Client: Which surface of the target does this nanobody cover?

Consultant: A patch of helices and loops on an Enterococcus antitoxin SocA-like Panacea domain-containing protein, mixing aromatic and charged side chains. The structures and outcomes discussed here are computed predictions, plausible but unverified by measurement.

Client: The target sequence is: MLKAMDIADFILKNRIEKHDPITNLALQKYLYFANAKFLYETGEPLFEEPIEKWKFGPVVSEVYHEYKDYRANKITELSKHESINITDTGIKIIENEFNEESIPNDIQEKLISVINNLSKYTSFKLVEETHKHSEWKNDEDRIMSGEKHLTYDIDSMKKYFERHEEARIW

The starting nanobody is: EVQLLESGGGEVQPGGSLRLSCAASGFTISLSMMHWYRQAPGKQREWVSTIFQSGSISYAESVKGRFTISRDNAKNTLYLQMSSLRAEDTAVYYCARPSPSLIDEEVWGQGTLVTVKP

A model of the two together, with the target as the first chain:
Amino acid sequence: MLKAMDIADFILKNRIEKHDPITNLALQKYLYFANAKFLYETGEPLFEEPIEKWKFGPVVSEVYHEYKDYRANKITELSKHESINITDTGIKIIENEFNEESIPNDIQEKLISVINNLSKYTSFKLVEETHKHSEWKNDEDRIMSGEKHLTYDIDSMKKYFERHEEARIW
Amino acid sequence: EVQLLESGGGEVQPGGSLRLSCAASGFTISLSMMHWYRQAPGKQREWVSTIFQSGSISYAESVKGRFTISRDNAKNTLYLQMSSLRAEDTAVYYCARPSPSLIDEEVWGQGTLVTVKP
Repeated sequence: MLKAMDIADFILKNRIEKHDPITNLALQKYLYFANAKFLYETGEPLFEEPIEKWKFGPVVSEVYHEYKDYRANKITELSKHESINITDTGIKIIENEFNEESIPNDIQEKLISVINNLSKYTSFKLVEETHKHSEWKNDEDRIMSGEKHLTYDIDSMKKYFERHEEARIW
Repeated sequence: EVQLLESGGGEVQPGGSLRLSCAASGFTISLSMMHWYRQAPGKQREWVSTIFQSGSISYAESVKGRFTISRDNAKNTLYLQMSSLRAEDTAVYYCARPSPSLIDEEVWGQGTLVTVKP
């Protein structure tokens, strides 16, 4: 099981290197569809972090908040992922740079395939696709009314993508 | 400056109709997801309807078949055609532009009161 932040950084690095950076909104959709593909193909999710139901579709909140200072702008640099280490001599800021080797090569190849297929869609087209998915659609009234901390159920996601070939846009 | 201004509220008898307008300035409504919400006295704000960038439309179950959301891109104006009104529809109605990020604020109008006589 991988960390959602490492997957997010892999996605962002790929898009930056291709000179076609993406927004935080698009990043969240890329994470969702990557997780859905792995869940559909292997029976296991790519990461364990909860996926929340927001007005603009699925969000991994930890990743969203890491990149929130970009607002609606395209993300042009990876976060330094700073952490605070309290030592005997004081406070030390540690930067935790993304390491591609944290992701197995076979998973990297599958991620590149997902990224390439999703890059054909605008951020809002991706949002529109996620709004059709039953996990989001069945909670639409609650989401639109501002209810927080609604999350996708992994088993329900798996069943949905098994039954709906049209949703597999990866 | 981004602004939304609702109008068209008023008193109506049960079974009646009203058309609400929401004039937008400072942004183009056809490039945004746009909402109608309502808030009855002493109650939580309730989602009513959404029109998406594509023109796709969703309604809350409580208003399906009675309310119609639309937009006029040339006038940059959102509409809510309400028909078969009930006492339960009495509320202040708001239009809103949601934000795709937590830092950017949702934009709300000041609201327009709709009163359906009991």

Numbering is sequential along each chain, with no antibody scheme. Does S99Y bring about stronger binding than the start?

Consultant: No, predicted binding weakens. Ser99 in CDR3 only grazes target Phe56, and with tyrosine the binder has no reliable placement, perhaps for lack of room. The start remains the parent, meaning the best design so far.

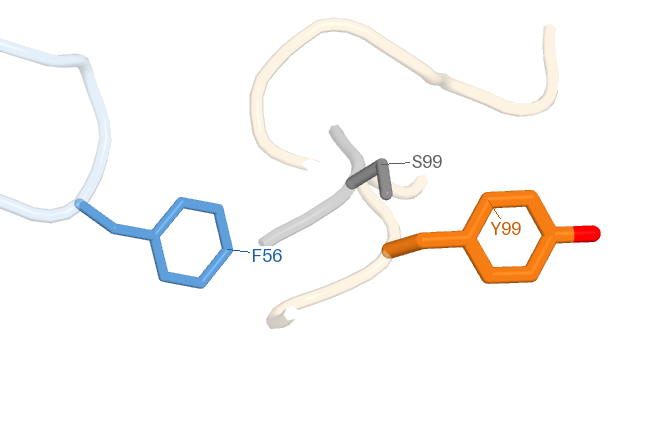
S99Y near target Phe56, with the old side chain gray, the new one orange and target residues blue. In every panel, a dashed line is a polar contact in that particular model; the description keeps to bonds found in a majority of the models.

Client: Does I103M disrupt association with the target?

Consultant: No, it is predicted to promote association. Ile103 in CDR3 rests against target Lys68 and Arg71. Methionine keeps Lys68, packs against target Tyr64 and hydrogen-bonds to it through the binder's backbone. A flexible, unbranched chain probably settles better beside that ring. Binder Phe52 also gains target Met144. This mutant becomes the parent.

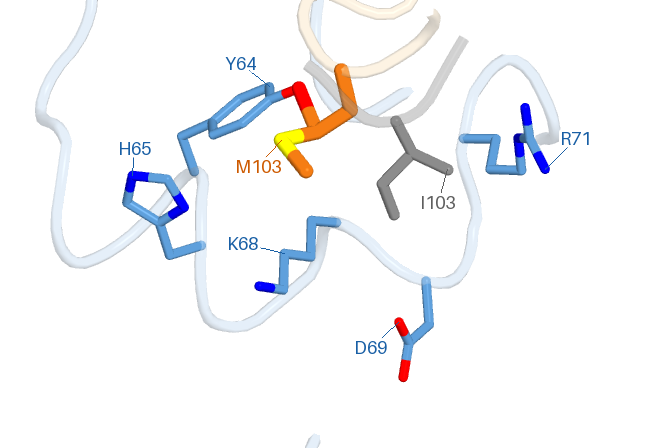
I103M among target Tyr64, Lys68 and Arg71.

Client: Is the L102M/E106T version a better binder than the parent?

Consultant: Yes, it is the better binder as modelled. In CDR3, residue 102 moves from target Trp54 to Arg71, while Thr106 gives up glutamate's salt bridge to target Lys55. Binder Thr50 and Phe52 gain packing on target Met144 and Trp136 respectively, which may offset losses elsewhere. Neither mutation can be credited alone, and both carry forward.

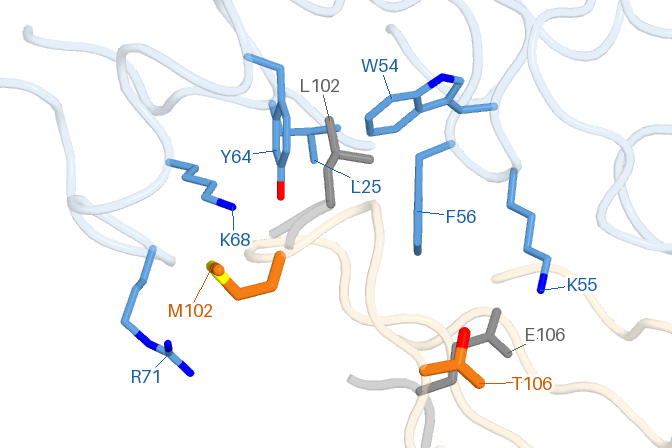
L102M/E106T with target Trp54, Lys55 and Arg71.

Client: I'm tempted to drop F52W. Would I miss a better binder?

Consultant: No, drop it; predicted binding declines sharply. Phe52 in CDR2 lies against target His131, Trp136 and Met144. Tryptophan loses Trp136, and neighbouring binder residues Thr50 and Ser54 lose packing too, suggesting that the larger ring crowds this site.

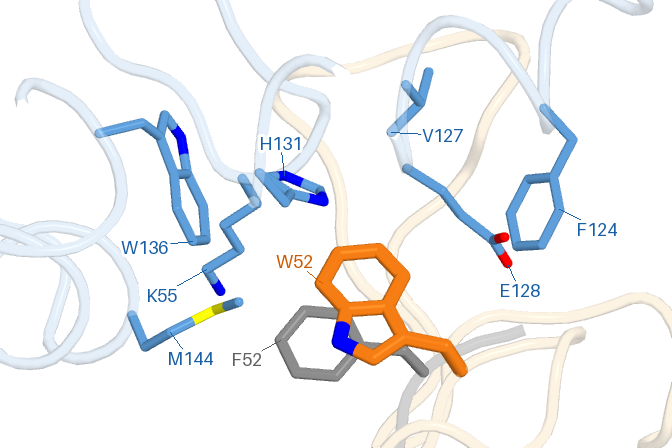
F52W beside target His131, Trp136 and Met144.

Client: Does S101G make this a better or a worse binder?

Consultant: A worse one, by prediction. Ser101 in CDR3 sits against target Ala72, whereas glycine only skims that area. Losing this small contact, or loosening the loop, may be the cost in this parent.

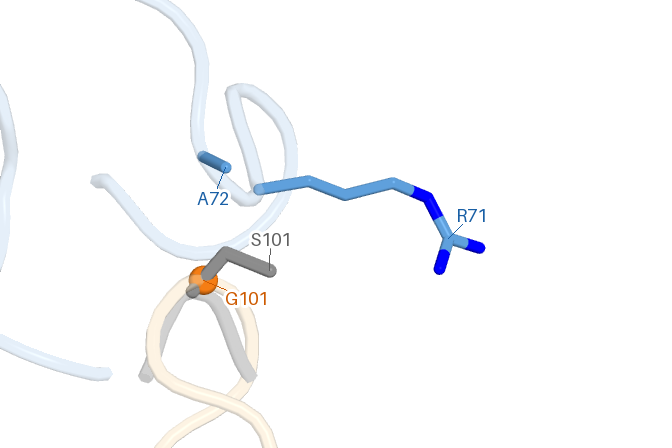
S101G near target Arg71 and Ala72.

Client: Does M33A/S101W/D104W strengthen binding?

Consultant: No, computed binding weakens greatly, and no dependable pose emerges. In the parent, Met33 in CDR1 touches target Phe56, Ser101 touches target Ala72, and Asp104 in CDR3 hydrogen-bonds to target Tyr64. Removing packing while adding two bulky rings could spoil all of these, but the blame cannot be divided.

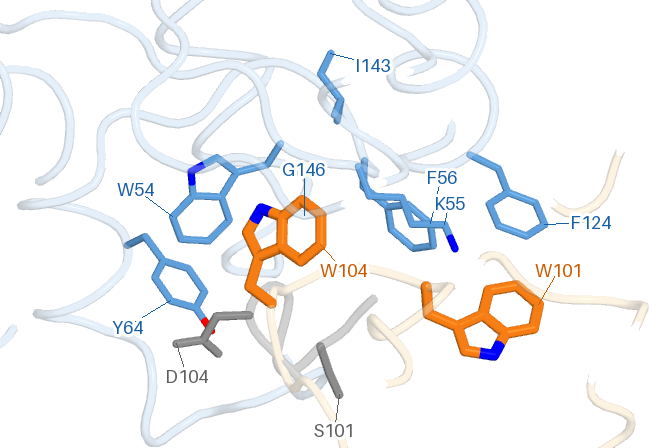
D104W and S101W with target Trp54, Phe56 and Tyr64.

Client: Does M33V/S101Q/T106D disrupt association?

Consultant: Yes, severely, according to the prediction. Val33 keeps target Phe56 and adds Phe124, Gln101 trades target Ala72 for Arg71, and Asp106 still scarcely reaches target Lys55 despite its opposite charge. The pose shifts, taking binder His35 and Phe52 off target Met144 and Phe52 off target Trp136, which may outweigh the new contacts.

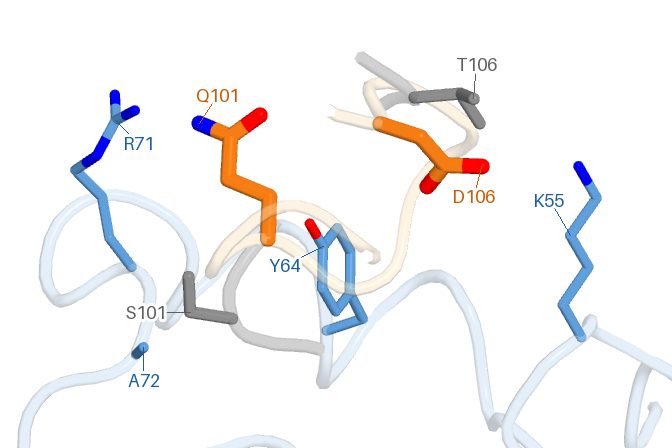
S101Q and T106D with target Lys55, Arg71 and Ala72.

Client: Is the S58R mutant a better binder than the parent?

Consultant: No, it is expected to be far poorer. Ser58 in CDR2 hydrogen-bonds to target Glu140. Arginine makes a salt bridge there, but binder Thr50 and Ser54 lose their packing on target Met144 and Glu128. Accommodating the long chain seems to cost more than the charge pairing returns.

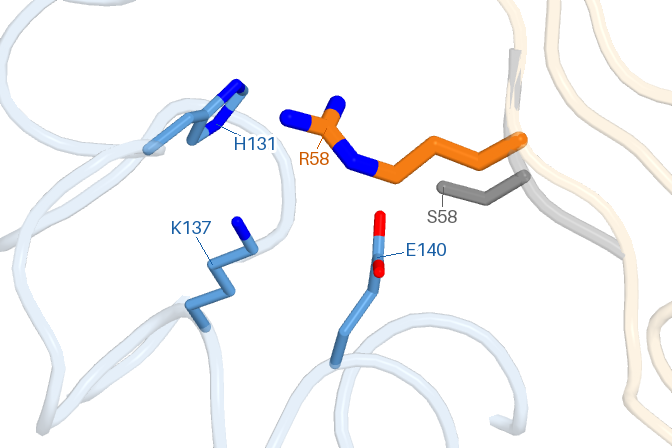
S58R with target His131, Lys137 and Glu140.

Client: Would leaving M102N off the panel mean missing a better binder?

Consultant: No, modelled binding falls steeply. Met102 packs against target Arg71, while asparagine hydrogen-bonds to target Tyr64 instead, and CDR2 loses packing. A longer, nonpolar side chain probably suits the hydrocarbon stem of that arginine better.

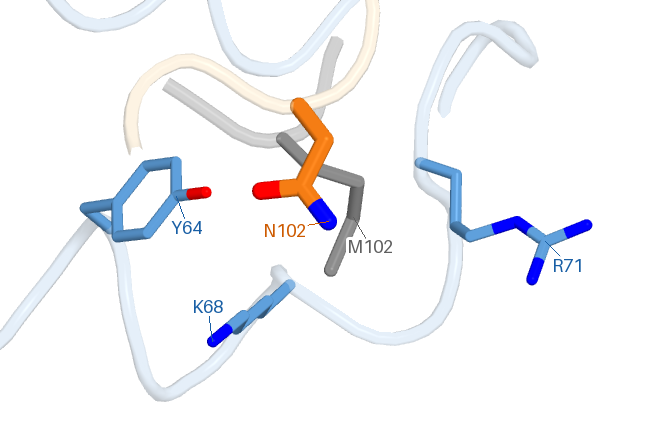
M102N among target Tyr64, Lys68 and Arg71.

Client: Is the binder better or worse with S54R/P98I/M103Y?

Consultant: Much worse in the prediction, with no trustworthy pose. In the parent, Ser54 meets target Glu128, Pro98 in CDR3 meets target Phe56, and Met103 nestles among target Leu25, Trp54, Phe56, Val59 and Tyr64. A rigid tyrosine may not fit that pocket, though either other mutation could be responsible.

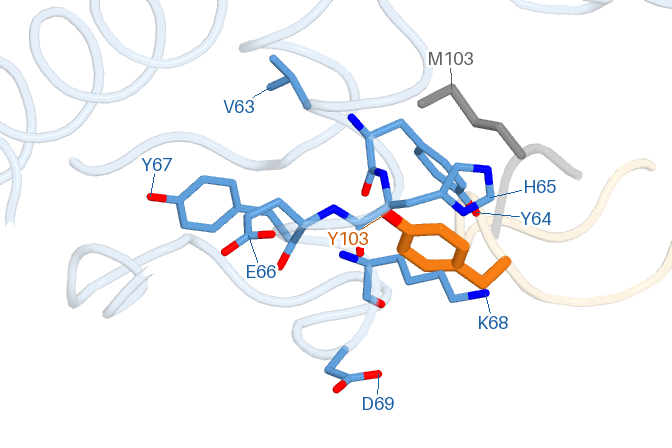
M103Y laid onto the parent's pose, near target Tyr64, His65 and Lys68.

Client: Does F52A give stronger binding than the parent?

Consultant: No, predicted binding is far weaker, and the binder's placement becomes uncertain. Alanine is presumably too short to replace the ring against target His131, Trp136 and Met144. Together with F52W, this suggests a limited range of acceptable sizes.

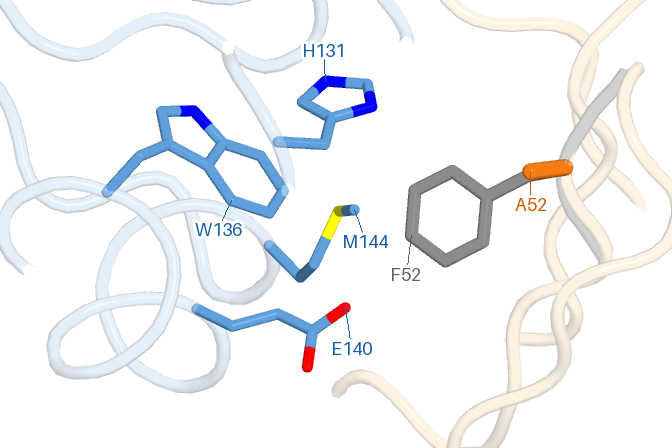
F52A laid onto the parent's pose, beside target His131, Trp136 and Met144.

Client: Does F52L/P98T/M102L disrupt association?

Consultant: No, modelled association improves. Leu52 keeps target His131 while releasing Trp136 and Met144. Thr98 holds target Phe56 and adds Lys55, and the restored Leu102 spans target Lys68 and Arg71. Binder Tyr37, Gln53 and Ser56 also gain contacts. Leucine plausibly supplies enough nonpolar bulk at both its sites, but no mutation is isolated. All three enter the parent.

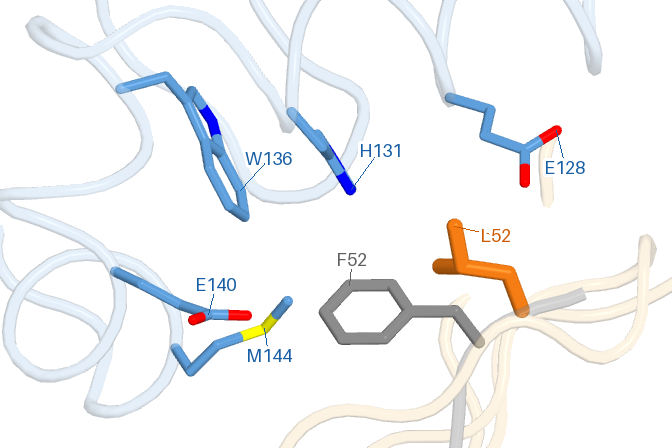
F52L with target Glu128, His131, Trp136 and Met144.

Client: Is the Q53R version better than this parent?

Consultant: No, it is predicted to bind far more poorly, without a reliable pose. Gln53 in CDR2 lies against target Phe56 and Phe124, and that aromatic patch may not accommodate arginine's extra length and charge.

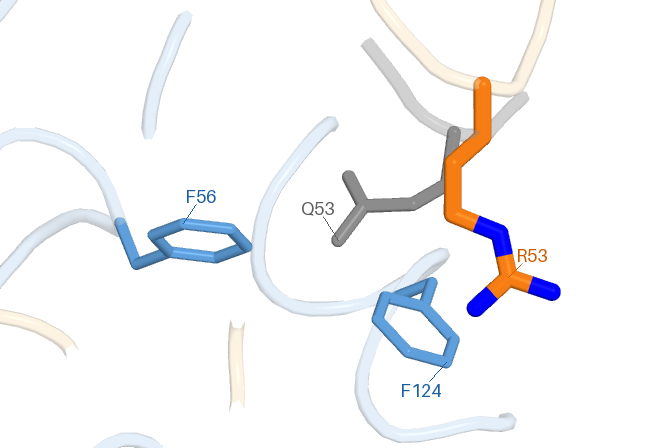
Q53R beside target Phe56 and Phe124.

Client: S101G comes up again on this parent. Would I miss a better binder by dropping it?

Consultant: Yes, keep it; it is now predicted to bind better. Ser101 here rests on target Arg71, which glycine hardly touches. Binder Thr98 loses target Lys55, but binder Glu105 gains a salt bridge to target Lys68. Glycine's flexibility may let the altered loop settle differently, so a mutation's effect can depend on its neighbours. This mutant becomes the parent.

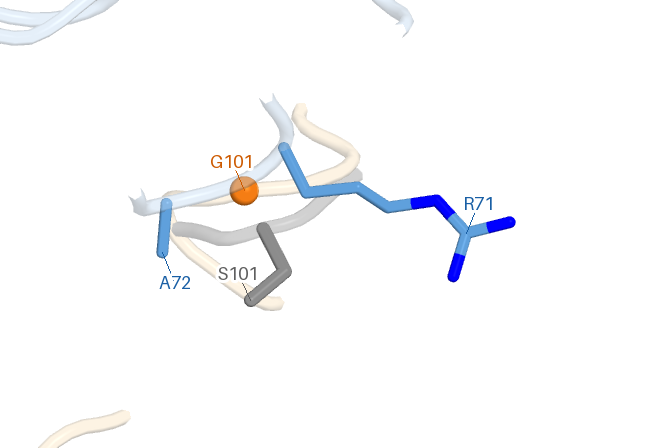
S101G beside target Arg71 and Ala72.

Client: Does L102P turn it into a better or a worse binder?

Consultant: A worse one, as computed. Proline keeps target Arg71 and swaps Lys68 for Tyr64, while binder Met103 loses target Leu25 and Trp54. Proline's constrained backbone may draw its neighbour partly out of the pocket.

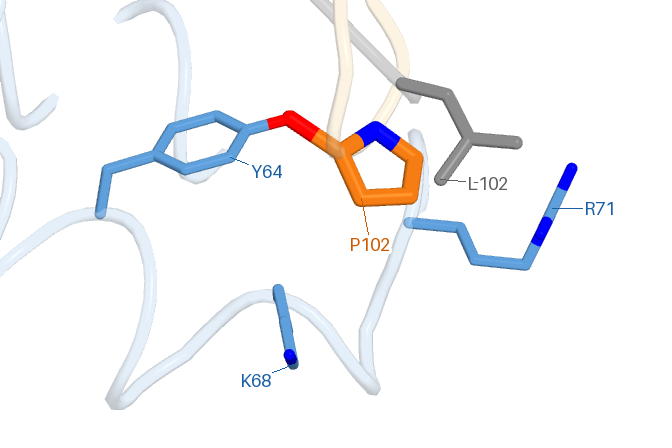
L102P among target Tyr64, Lys68 and Arg71.

Client: Does H35I/S99I bring about stronger binding?

Consultant: No, predicted binding weakens greatly. Ile35 in CDR1 packs against target Met144, which histidine only brushes, and residue 99 stays at the edge of target Phe56. However, binder Tyr37, Gln53 and Leu102 lose packing on target Met144, Phe56 and Lys68 respectively. Either branched side chain might be disturbing the surrounding fit.

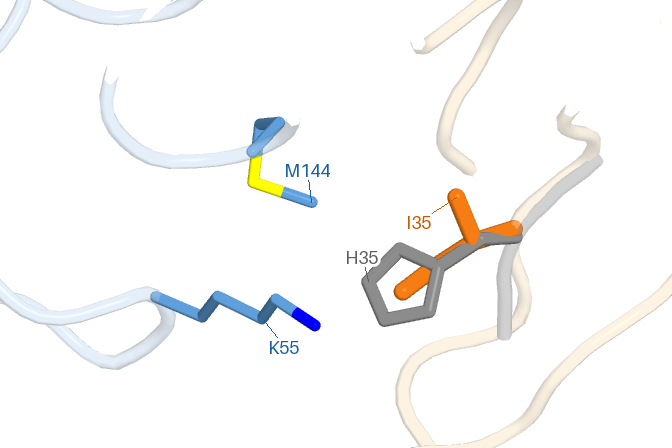
H35I near target Lys55 and Met144.

Client: Does S58R/G101R/M103G disrupt association?

Consultant: Yes, it is expected to do so severely, and no convincing pose remains. The mutant replaces the serine bonded to target Glu140, puts a positive charge near target Lys68 and Arg71, and removes the pocket-filling methionine. Each could hurt, but their shares are unresolved.

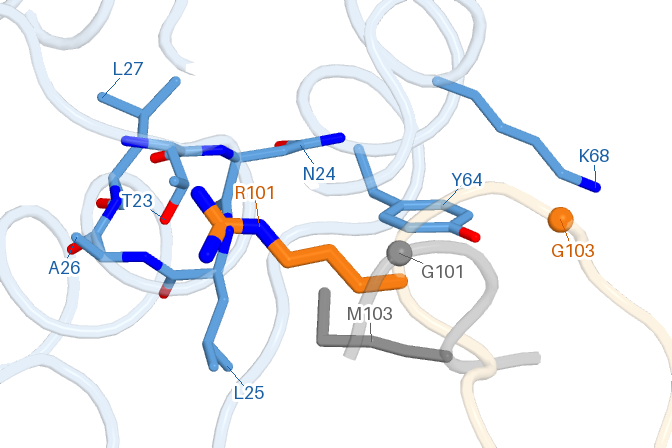
M103G and G101R laid onto the parent's pose, near target Leu25, Tyr64 and Lys68.

Client: Which design is best overall?

Consultant: The one carrying F52L/P98T/S101G/I103M/E106T, with position 102 back at leucine. It is predicted to bind far better than the start, and its interface is modelled confidently. Its sequence is: EVQLLESGGGEVQPGGSLRLSCAASGFTISLSMMHWYRQAPGKQREWVSTILQSGSISYAESVKGRFTISRDNAKNTLYLQMSSLRAEDTAVYYCARTSPGLMDETVWGQGTLVTVKP

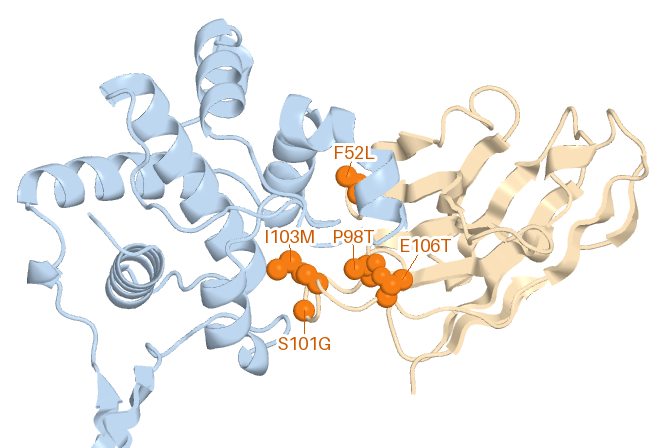
The final complex, with the target pale blue, the binder pale orange and side chains that differ from the start as orange spheres.

Client: What does this target want from a binder?

Consultant: In CDR3, the predictions favor flexible, nonpolar Met103 among target Leu25, Trp54, Phe56 and Tyr64, with Leu102 along target Lys68 and Arg71. Acidic Asp104 and Glu105 pair with target Lys68, and Thr106 hydrogen-bonds to target Lys55. Glycine at 101 helps only in the later parent.

Binder Met33, Gln53, Thr98 and Pro100 surround target Phe56 with uncharged side chains. In CDR2, the predictions favor a medium-sized hydrophobic residue at 52 against target His131, and small, polar Ser58 at target Glu140. Framework Tyr37 and Trp47 cover target Met144, though no mutant tests them.

They disfavor tryptophan or alanine at binder position 52, arginine at 53 or 58, tyrosine at 99, and asparagine or proline at 102. More broadly, they argue against gaining a salt bridge or hydrogen bond at the cost of packing across several neighbours.